An arginine on a β-strand, flanked by a glutamate and a tyrosine, was the landmark of the chosen site on RbfA, the bacterial 30S ribosome-binding factor. From that strand the site spread to a neighbouring helix and an acidic C-terminal tail. The binder was an antibody Fv. All structures and effects described here were obtained by computation and not by experiment.

Target sequence: MSFRHLQMSELIQKGVADIMLKEIDFPKGCLVTVIRVETSKDCKEAKIYISILPNAFIGKILTLFNKRKSFFKHLICKKLSLKHSPEIEFIIENDYDNI

Starting Fv: VH: DVQLQESGPSLVKPSQTLSLTCSVTGDSITRHSWSWIRKFPGNRLEYMGYVKSDGKTRYNPSLKSRISITRDTSKNQYYLDLNSVTTEDTATYYCANHRLSYWGQGTLVTVSA VL: DIVLTQSPATLSVTPGNSVSLSCRASQSIDTVLHWYQQKSHESPRLLIKYAEFHASGIPSRFRGRGRGTRFRLSINSVETEDFGMYFCQQSNTFPFTFGGGTKLEIK

Co-folded model of the target and the binder:
């Protein structure tokens, strides 16, 4: 019970990274990386932290993820053999600015 | 949920170092970047700087020679030190996460003789 | 540094009416602009991130738009709890900077 959400976070992170690699056509010159996933203790909600570079693509990528949220949830369920996907939220975490 | 709380003295004399602590609960400070912001009288906000998840820092150039942000990961705390303060450093000081979606309640620091 | 200029400085409105607040950047910041509300004796509250996306728990009557140097925050059917200060903030270029604020007050 107390560690189930951590195991779920790791599974979702790998699953989302794979989905992004295989199922999403990102705009040319845009790099999207999954940094980590944080899952609520009841495993009903998941925050997916991502990096989007360069900054010019942030709006376009966020729009894409919002429009295709149900698609992501569906693929996560199939990939992880879940009956119900957690509610997901994509959060940008561009931690580093060397410029 | 993440909670932040500032602590430290409310009065500092000119030329001294202003030192504040931010206590973070609900998440480990090693997972995110953490910021200090201040609000001057008259509603002007200034982003002071941040410490990254790897411990590296970045400071507003206006404060570079005077500011230091450090952390103690065992206490889940991070700190602000501002050297050589003047009355113009009187402000309400906030700690916040890097995305500025979680803020402490703010602490007023008055710099006065 | 990127200067954010907010206008008007003060905006008086009767509850139920709609308003629009302006933020202009001294150079392009793409969509990397965020909006905050701050009521008296409270900490800032994130409303809109990346020009148009709601932060968690923000009512749909708040809407953001903009790209480049011109940004707006609209509040449809202002409610009494909406009165206070509104700030824009950019995180496209370090140092991150805030606008001077717009005070939304009852007419």
């Amino acid at each position: 019970m107390s560690f189930r959400h951590l195991q779920m976070s790791e599974l979702i992170q790998k699953g989302v990274a794979d989905i992004m690699l295989k199922e999403i056509d990102f705009p040319k010159g845009c790099l999207v990386t999954v940094i980590r996933v944080e899952t609520s203790k009841d495993c009903k909600e998941a925050k997916i932290y991502i990096s989007i570079l360069p900054n010019a693509f942030i709006g376009k990528i966020l729009t894409l993820f919002n429009k295709r949220k149900s698609f992501f949830k569906h693929l996560i369920c199939k990939k992880l053999s879940l009956k119900h996907s957690p509610e997901i939220e994509f959060i940008i975490e561009n931690d580093y600015d060397n410029i | 949920d993440v909670q932040l709380q500032e602590s430290g003295p409310s009065l500092v004399k000119p030329s001294q170092t202003l030192s504040l602590t931010c206590s973070v609960t609900g998440d480990s400070i090693t997972r995110h970047s953490w910021s200090w912001i201040r609000k001057f009288p008259g509603n002007r906000l200034e982003y002071m700087g941040y410490v990254k998840s790897d411990g590296k820092t970045r400071y507003n150039p206006s404060l570079k020679s005077r500011i230091s942000i450090t952390r103690d990961t065992s206490k889940n705390q991070y700190y602000l030190d501002l050297n050589s303060v003047t009355t113009e450093d009187t402000a309400t000081y906030y700690c916040a996460n890097h995305r500025l979606s979680y803020w402490g309640q703010g602490t007023l620091v008055t710099v006065s003789a | 540094d990127i200067v954010l200029t907010q206008s008007p400085a003060t905006l008086s409105v009767t509850p139920g009416n709609s308003v629009s607040l302006s933020c202009r950047a001294s150079q392009s910041i793409d969509t990397v602009l965020h909006w905050y509300q701050q009521k008296s004796h409270e900490s800032p509250r994130l409303l809109i991130k990346y020009a148009e996306f709601h932060a968690s728990g923000i009512p749909s009557r708040f809407r953001g738009r903009g790209r480049g140097t011109r940004f707006r925050l609209s509040i449809n059917s202002v409610e009494t709890e909406d009165f206070g200060m509104y700030f824009c903030q950019q995180s496209n270029t370090f140092p991150f900077t805030f606008g001077g604020g717009t005070k939304l007050e009852i007419k």

Residues were numbered sequentially along each chain, without an antibody numbering scheme. Each variant was built on the best design so far, called the reference, and compared with it.

## Variant 1: CDR-H1 and CDR-L2

The first variant was heavy-chain H32N + light-chain F53V. The histidine had hydrogen-bonded to target R36 and packed on target Y49, while the phenylalanine lay against G59, L62 and T63 of the target helix. The pair was predicted to disfavor binding strongly, and no reliable pose emerged. Both substitutions removed a ring from the interface, and valine may have been too short to cover the helix, but their effects could not be separated.

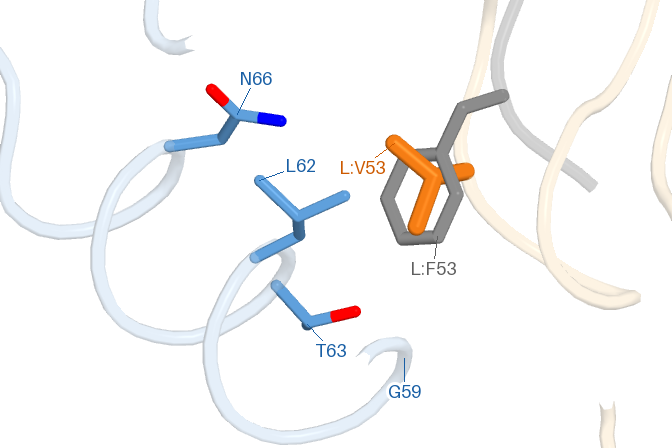
Light-chain F53V beside target G59, L62, T63 and N66, with the old side chain gray, the new one orange and target residues blue. In every panel, a dashed line is a polar contact in that particular model; some don't hold up in repeat predictions, and the text doesn't count them.

## Variant 2: three heavy-chain positions

Heavy-chain H32W + S33T + K52I changed the histidine that met target R36 and Y49, a serine without steady contact, and a lysine that grazed target D95. With these substitutions, engagement was expected to be severely impaired. The complex could not be modelled with confidence. Tryptophan may have crowded the strand, and isoleucine removed a positive charge near the acidic tail.

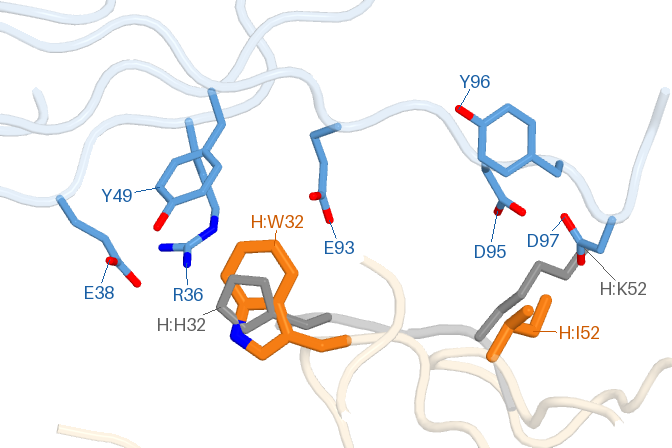
Heavy-chain H32W and K52I near target R36, E38, Y49, D95 and D97.

## Variant 3: the light chain at the helix

In light-chain T31V + Y50L + F53Y, the original threonine had only brushed target G59. The tyrosine had packed on target I58, L62 and I92, and the phenylalanine on G59, L62 and T63. The substitutions greatly reduced predicted affinity and left no dependable pose. Leucine kept hydrophobic character but lacked a broad, flat face, which offered one possible explanation among the three changes.

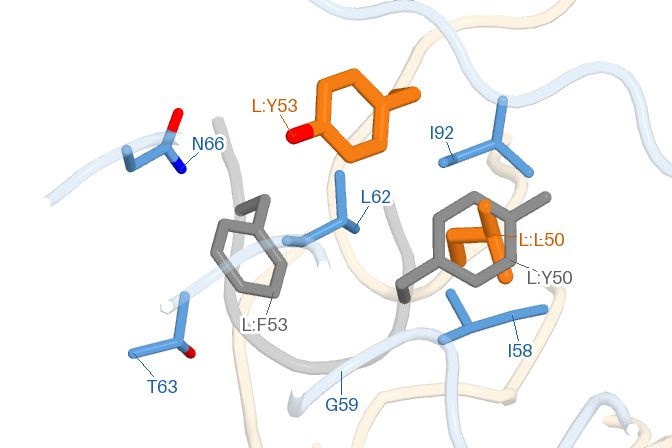
Light-chain Y50L and F53Y with target I58, G59, L62, T63 and I92.

## Variant 4: a glycine and a tryptophan

Heavy-chain S33G + light-chain F53W replaced a serine that had no regular target partner and the phenylalanine on the target helix. The prediction was much weaker binding, with the placement of the Fv uncertain. The larger indole may have fitted poorly against target G59 and L62, or glycine may have loosened CDR-H1.

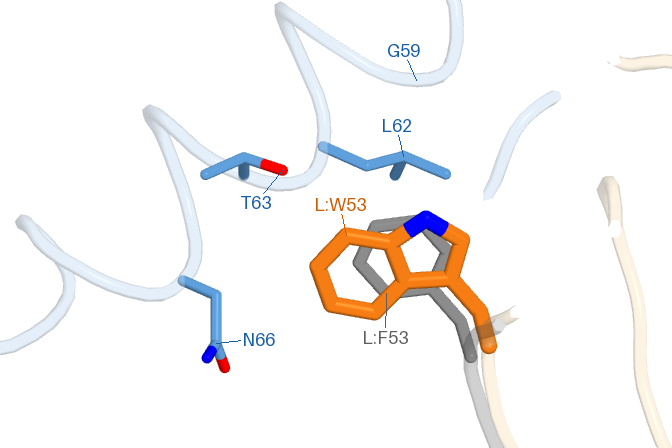
Light-chain F53W facing target G59, L62, T63 and N66.

## Variant 5: the arginine of CDR-H1

Heavy-chain R31Y altered a residue whose backbone hydrogen-bonded to target R36. The predicted outcome was essentially no change in affinity. The tyrosine made only glancing contact with R36, so neither the arginine side chain nor that bond appeared essential in the starting design.

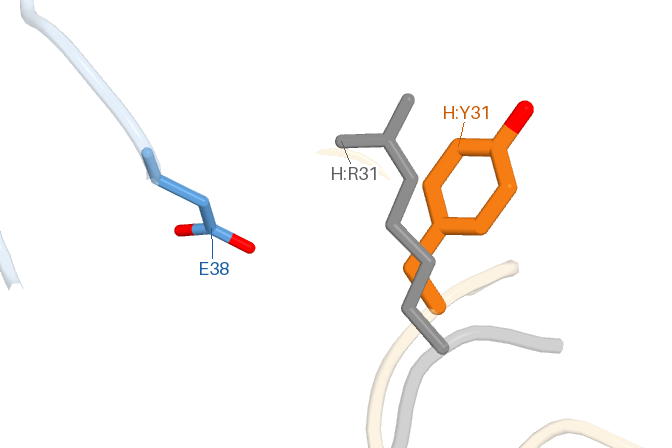
Heavy-chain R31Y next to target E38.

## Variant 6: CDR-L2 and CDR-L3

Light-chain F53Y + S91G added a hydroxyl to the ring lying on target G59, L62 and T63, and removed a serine side chain with no steady contact. Modelled binding was far weaker than that of the reference, and no trustworthy pose was found. Burying a hydroxyl without a partner is costly, although the glycine could also have disturbed CDR-L3. Every variant that replaced light-chain F53 had fared badly, but each carried other changes too.

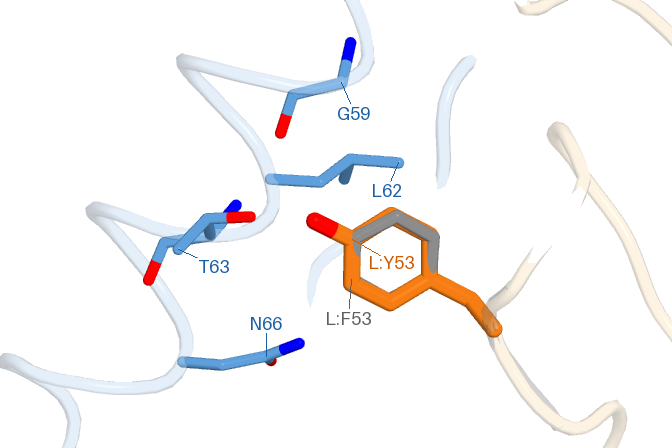
Light-chain F53Y, overlaid on the pose of the reference, with target G59, L62, T63 and N66.

## Variant 7: two heavy-chain tyrosines

Heavy-chain Y50H + Y102Q replaced tyrosines that had lightly touched the target, the first at D95 and D97 and the second at K47. The pair had a neutral influence on predicted binding. The histidine grazed target Y96, the glutamine found no steady partner, and heavy-chain R58 gained a hydrogen bond to the Y96 backbone. These peripheral contacts seemed to be exchangeable at little cost.

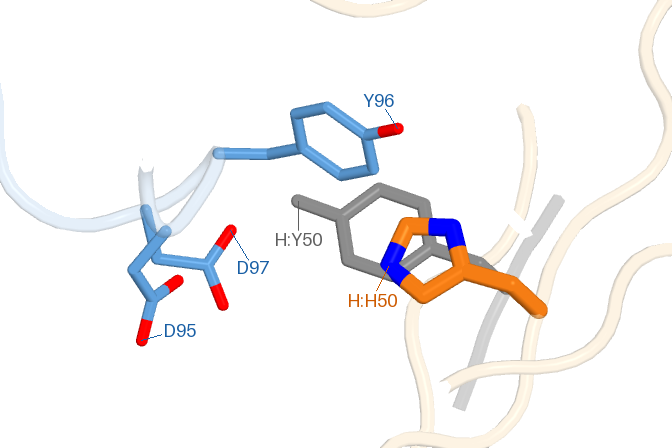
Heavy-chain Y50H beside target D95, Y96 and D97.

## Variant 8: the glutamate of CDR-L2

Light-chain E52T changed a residue with no lasting target contact. If the binder took on this substitution, its engagement was expected to be preserved. Threonine likewise found no partner, which probably explained why removing the charge mattered so little.

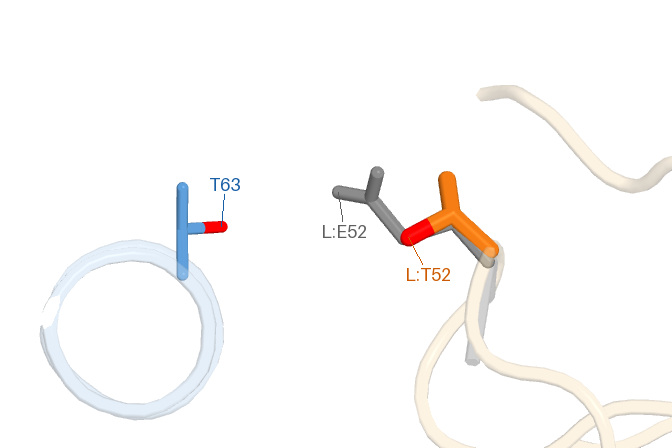
Light-chain E52T near target T63.

## Variant 9: a proline and a tryptophan

Heavy-chain S33P + light-chain Y50W changed the noncontacting serine of CDR-H1 and the tyrosine packed on target I58, L62 and I92. The substitutions sharply reduced predicted affinity, and the Fv had no well-defined position. Proline could have distorted the loop backbone, while tryptophan could have overfilled the space at the hydrophobic patch.

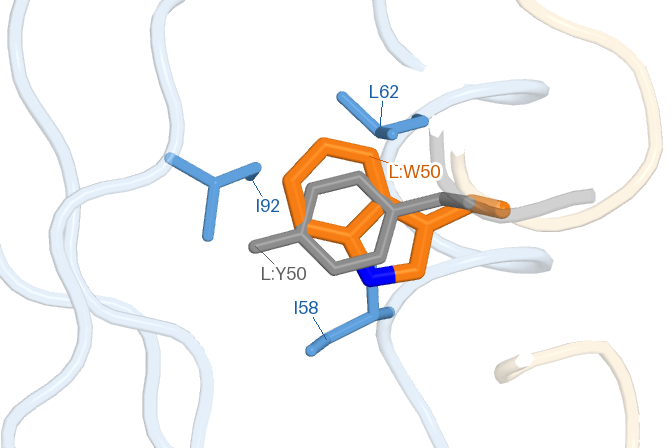
Light-chain Y50W against target I58, L62 and I92.

## Variant 10: the end of CDR-H3

Heavy-chain Y102K put a positive charge where tyrosine had just reached target K47. The prediction was that binding would stay about the same. The lysine made no steady contact, so it may have avoided the like charge. Elsewhere, heavy-chain R58 lost its packing and salt bridge with target D97, suggesting that this pairing was dispensable here.

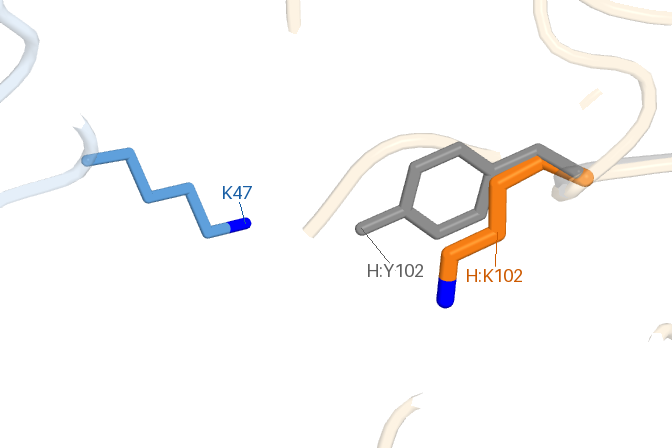
Heavy-chain Y102K near target K47.

## Variant 11: strand, tail and helix contacts

The next variant was heavy-chain H32K + heavy-chain R58S + light-chain Y50F. The original residues had met target R36 and Y49, target D97, and the target's hydrophobic patch, respectively. The predicted outcome was a large loss of affinity, without a credible pose. Lysine may have been repelled by R36, and serine could not supply a salt bridge. With so much changed, the value of the tyrosine hydroxyl remained unknown.

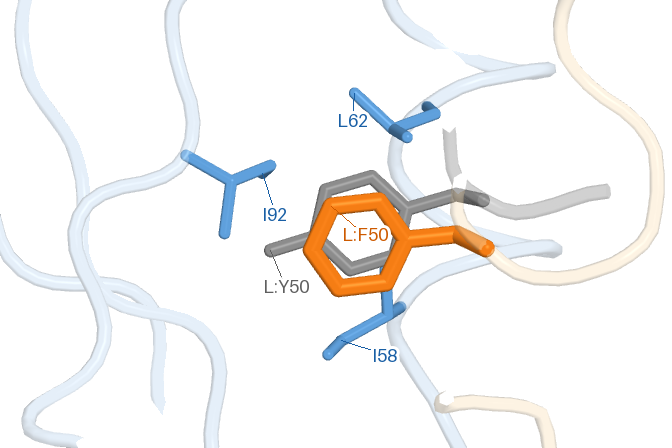
Light-chain Y50F with target I58, L62 and I92.

## Variant 12: the start of CDR-H3

Heavy-chain H98K replaced a histidine in marginal contact with target N94. Predicted binding was stronger than that of the reference, and this variant became the new reference. The lysine also only grazed N94, so direct contacts did not explain the gain. Its positive charge may have suited the nearby acidic residues of the target, including E93 and D95.

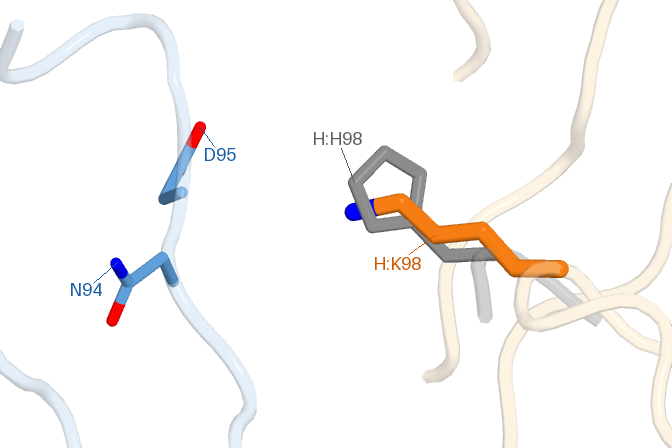
Heavy-chain H98K beside target N94 and D95.

## Variant 13: CDR-H1 and CDR-L1

Heavy-chain H32N + light-chain D30L changed a histidine that, in the current reference, packed on target Y49, and an aspartate that rested on target A56. The pair was predicted to favor binding and was carried forward. Asparagine hydrogen-bonded to target R36, and leucine packed on both N55 and A56. A neutral amide is a good acceptor for arginine, and an uncharged side chain plausibly suited the alanine better than a carboxylate did, but neither substitution could be credited alone.

H32N had also been part of variant 1. Its tolerance here cast suspicion on light-chain F53V in that earlier loss, although the backgrounds differed.

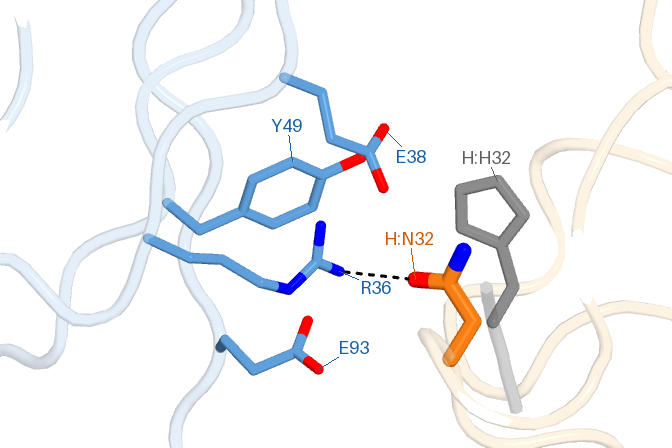
Heavy-chain H32N among target R36, E38, Y49 and E93.

## Variant 14: the basic pair in CDR-H3

In heavy-chain K98H + R99H, the lysine being replaced had by now formed a hydrogen bond to the backbone of target N94. The arginine had packed on target I91 and formed a salt bridge with E93. With both histidines, engagement was expected to be impaired, and the reference was retained.

New contacts did appear. Heavy-chain H98 and light-chain F96 packed on target Y96, and heavy-chain R58 bonded to its backbone. Heavy-chain H99 packed on target I91 and E93 and bonded to the I92 backbone. These apparently failed to repay the loss of positive charge and of the salt bridge, consistent with variant 12.

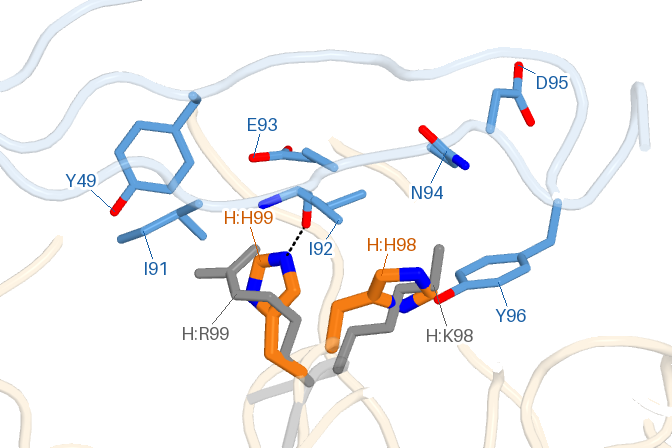
Heavy-chain K98H and R99H along target I91, I92, E93, N94 and Y96.

## Variant 15: CDR-H2 and CDR-L1

Heavy-chain D54N + heavy-chain T57V + light-chain L30H changed two residues without steady contacts and the leucine on target N55 and A56. The substitutions enhanced predicted affinity, and all three passed into the reference. Histidine kept the same packing partners and the heavy-chain positions still made no steady contact, leaving the gain without a direct explanation. Removing a negative charge from the loop facing the acidic tail may have helped.

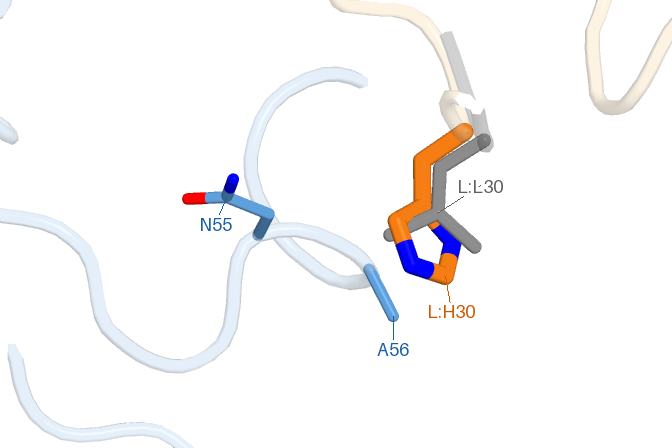
Light-chain L30H against target N55 and A56.

## Variant 16: CDR-H3 and CDR-L2

The next combination was heavy-chain R99Q + heavy-chain Y102E + light-chain Y50M. The arginine had packed on target I91 and paired with E93, despite lying close to the like charge of R36. The heavy-chain tyrosine had skimmed target K47, and the light-chain tyrosine had covered I58, L62 and I92.

The prediction was reduced binding. Glutamine kept the I91 contact but lost the salt bridge, glutamate found no partner, and methionine still packed on the same patch. As in variant 14, lost charge pairing with E93 was a likely contributor, though it was not isolated.

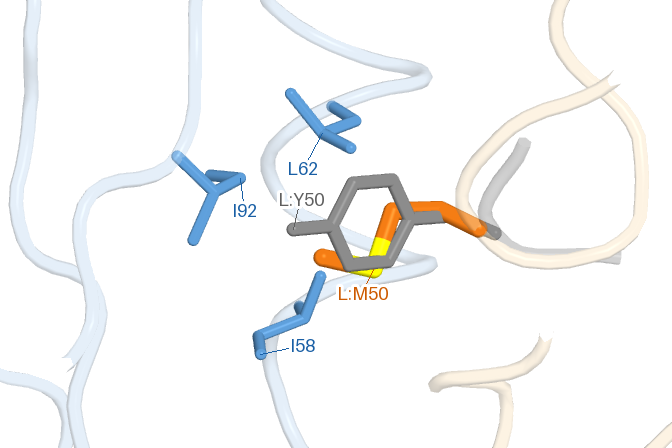
Light-chain Y50M on target I58, L62 and I92.

## Variant 17: aromatics in both CDR1 loops

Heavy-chain R31W + light-chain H30Y + light-chain T31Y introduced three aromatic side chains. In this reference the arginine packed on target E38 and formed a salt bridge with it, besides its backbone bond to R36. The histidine packed on target N55 and A56, and the threonine bonded to the G59 backbone.

The predicted outcome was a large loss of affinity. Tryptophan retained only the backbone bond, light-chain Y30 touched A56 alone, and light-chain Y31 packed on G59 without a hydrogen bond. Heavy-chain R99 gained packing on target Y49. Trading polar interactions for bulk was the probable cost. Since R31Y had been neutral earlier, either the light-chain changes mattered more or the arginine had become more valuable once paired with E38.

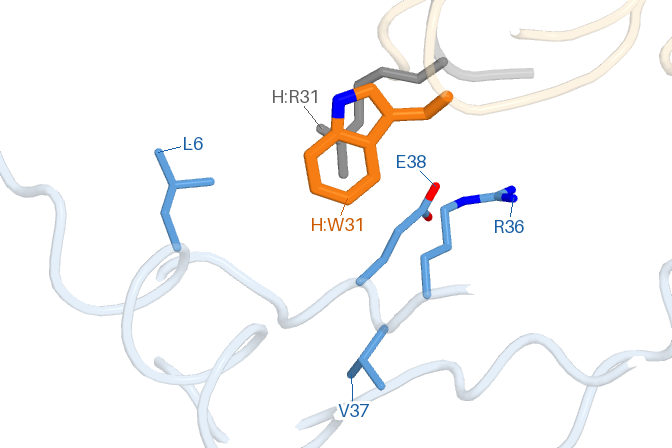
Heavy-chain R31W near target L6, R36, V37 and E38.

## Variant 18: an arginine in CDR-H2

Heavy-chain Y50R replaced a tyrosine that now hydrogen-bonded to target D97. Modelled binding was weaker than that of the reference, which was kept. The arginine scarcely reached D97, so an established bond was lost with no salt bridge in return. Heavy-chain K52 and R58 already paired with that aspartate, and another positive charge may have been surplus. The neutral result of variant 7 had come when this tyrosine only brushed the tail.

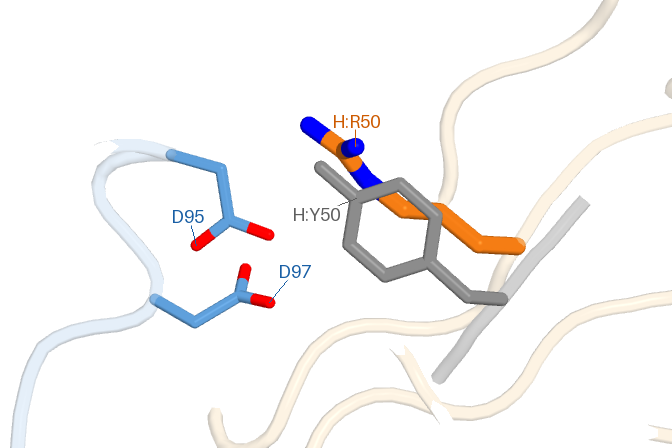
Heavy-chain Y50R beside target D95 and D97.

## What the predictions favored

The best design was variant 15, which differed from the start by heavy-chain H32N + D54N + T57V + H98K and light-chain D30H. It was predicted to bind far better than the starting Fv, with moderate confidence in the modelled interface.

Final Fv: VH: DVQLQESGPSLVKPSQTLSLTCSVTGDSITRNSWSWIRKFPGNRLEYMGYVKSNGKVRYNPSLKSRISITRDTSKNQYYLDLNSVTTEDTATYYCANKRLSYWGQGTLVTVSA VL: DIVLTQSPATLSVTPGNSVSLSCRASQSIHTVLHWYQQKSHESPRLLIKYAEFHASGIPSRFRGRGRGTRFRLSINSVETEDFGMYFCQQSNTFPFTFGGGTKLEIK

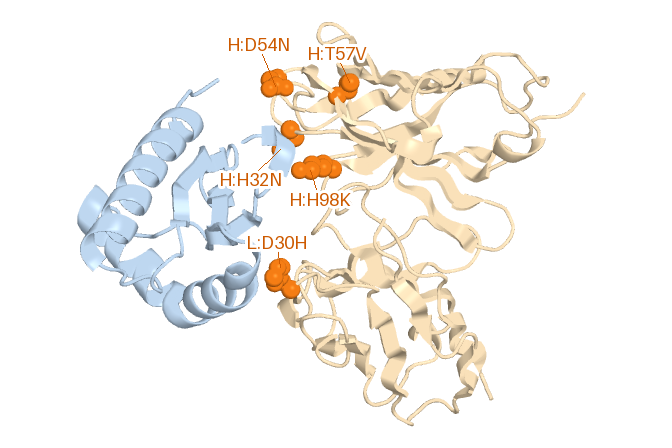
The final complex, with the target pale blue, the binder pale orange and side chains that differ from the start shown as orange spheres.

On the target helix and adjoining strand, the predictions favored retaining light-chain Y50 over I58, L62 and I92, and light-chain F53 over L62, T63 and N66. Every variant altering either ring lost ground, though always alongside other substitutions. Near the start of the helix, they favored uncharged side chains of modest size: light-chain H30, V32 and N92 around target N55 and A56, and light-chain T31 bonding to the G59 backbone.

At the target's landmark arginine, R36, the preferred design offered a neutral acceptor, heavy-chain N32. The acidic residues were met by basic ones: heavy-chain R31 at E38, light-chain K49 at E89, heavy-chain R99 at E93, and heavy-chain K52 and R58 at D97. Lysine at heavy-chain position 98 was the only lone substitution to improve predicted binding.

The predictions argued against stripping positive charge from CDR-H3, crowding the CDR1 loops with large aromatics, or giving up the heavy-chain Y50 hydrogen bond to D97 for one more charge. Light-chain position 52 and heavy-chain position 102, both at the margin of the interface, tolerated the single substitutions tried.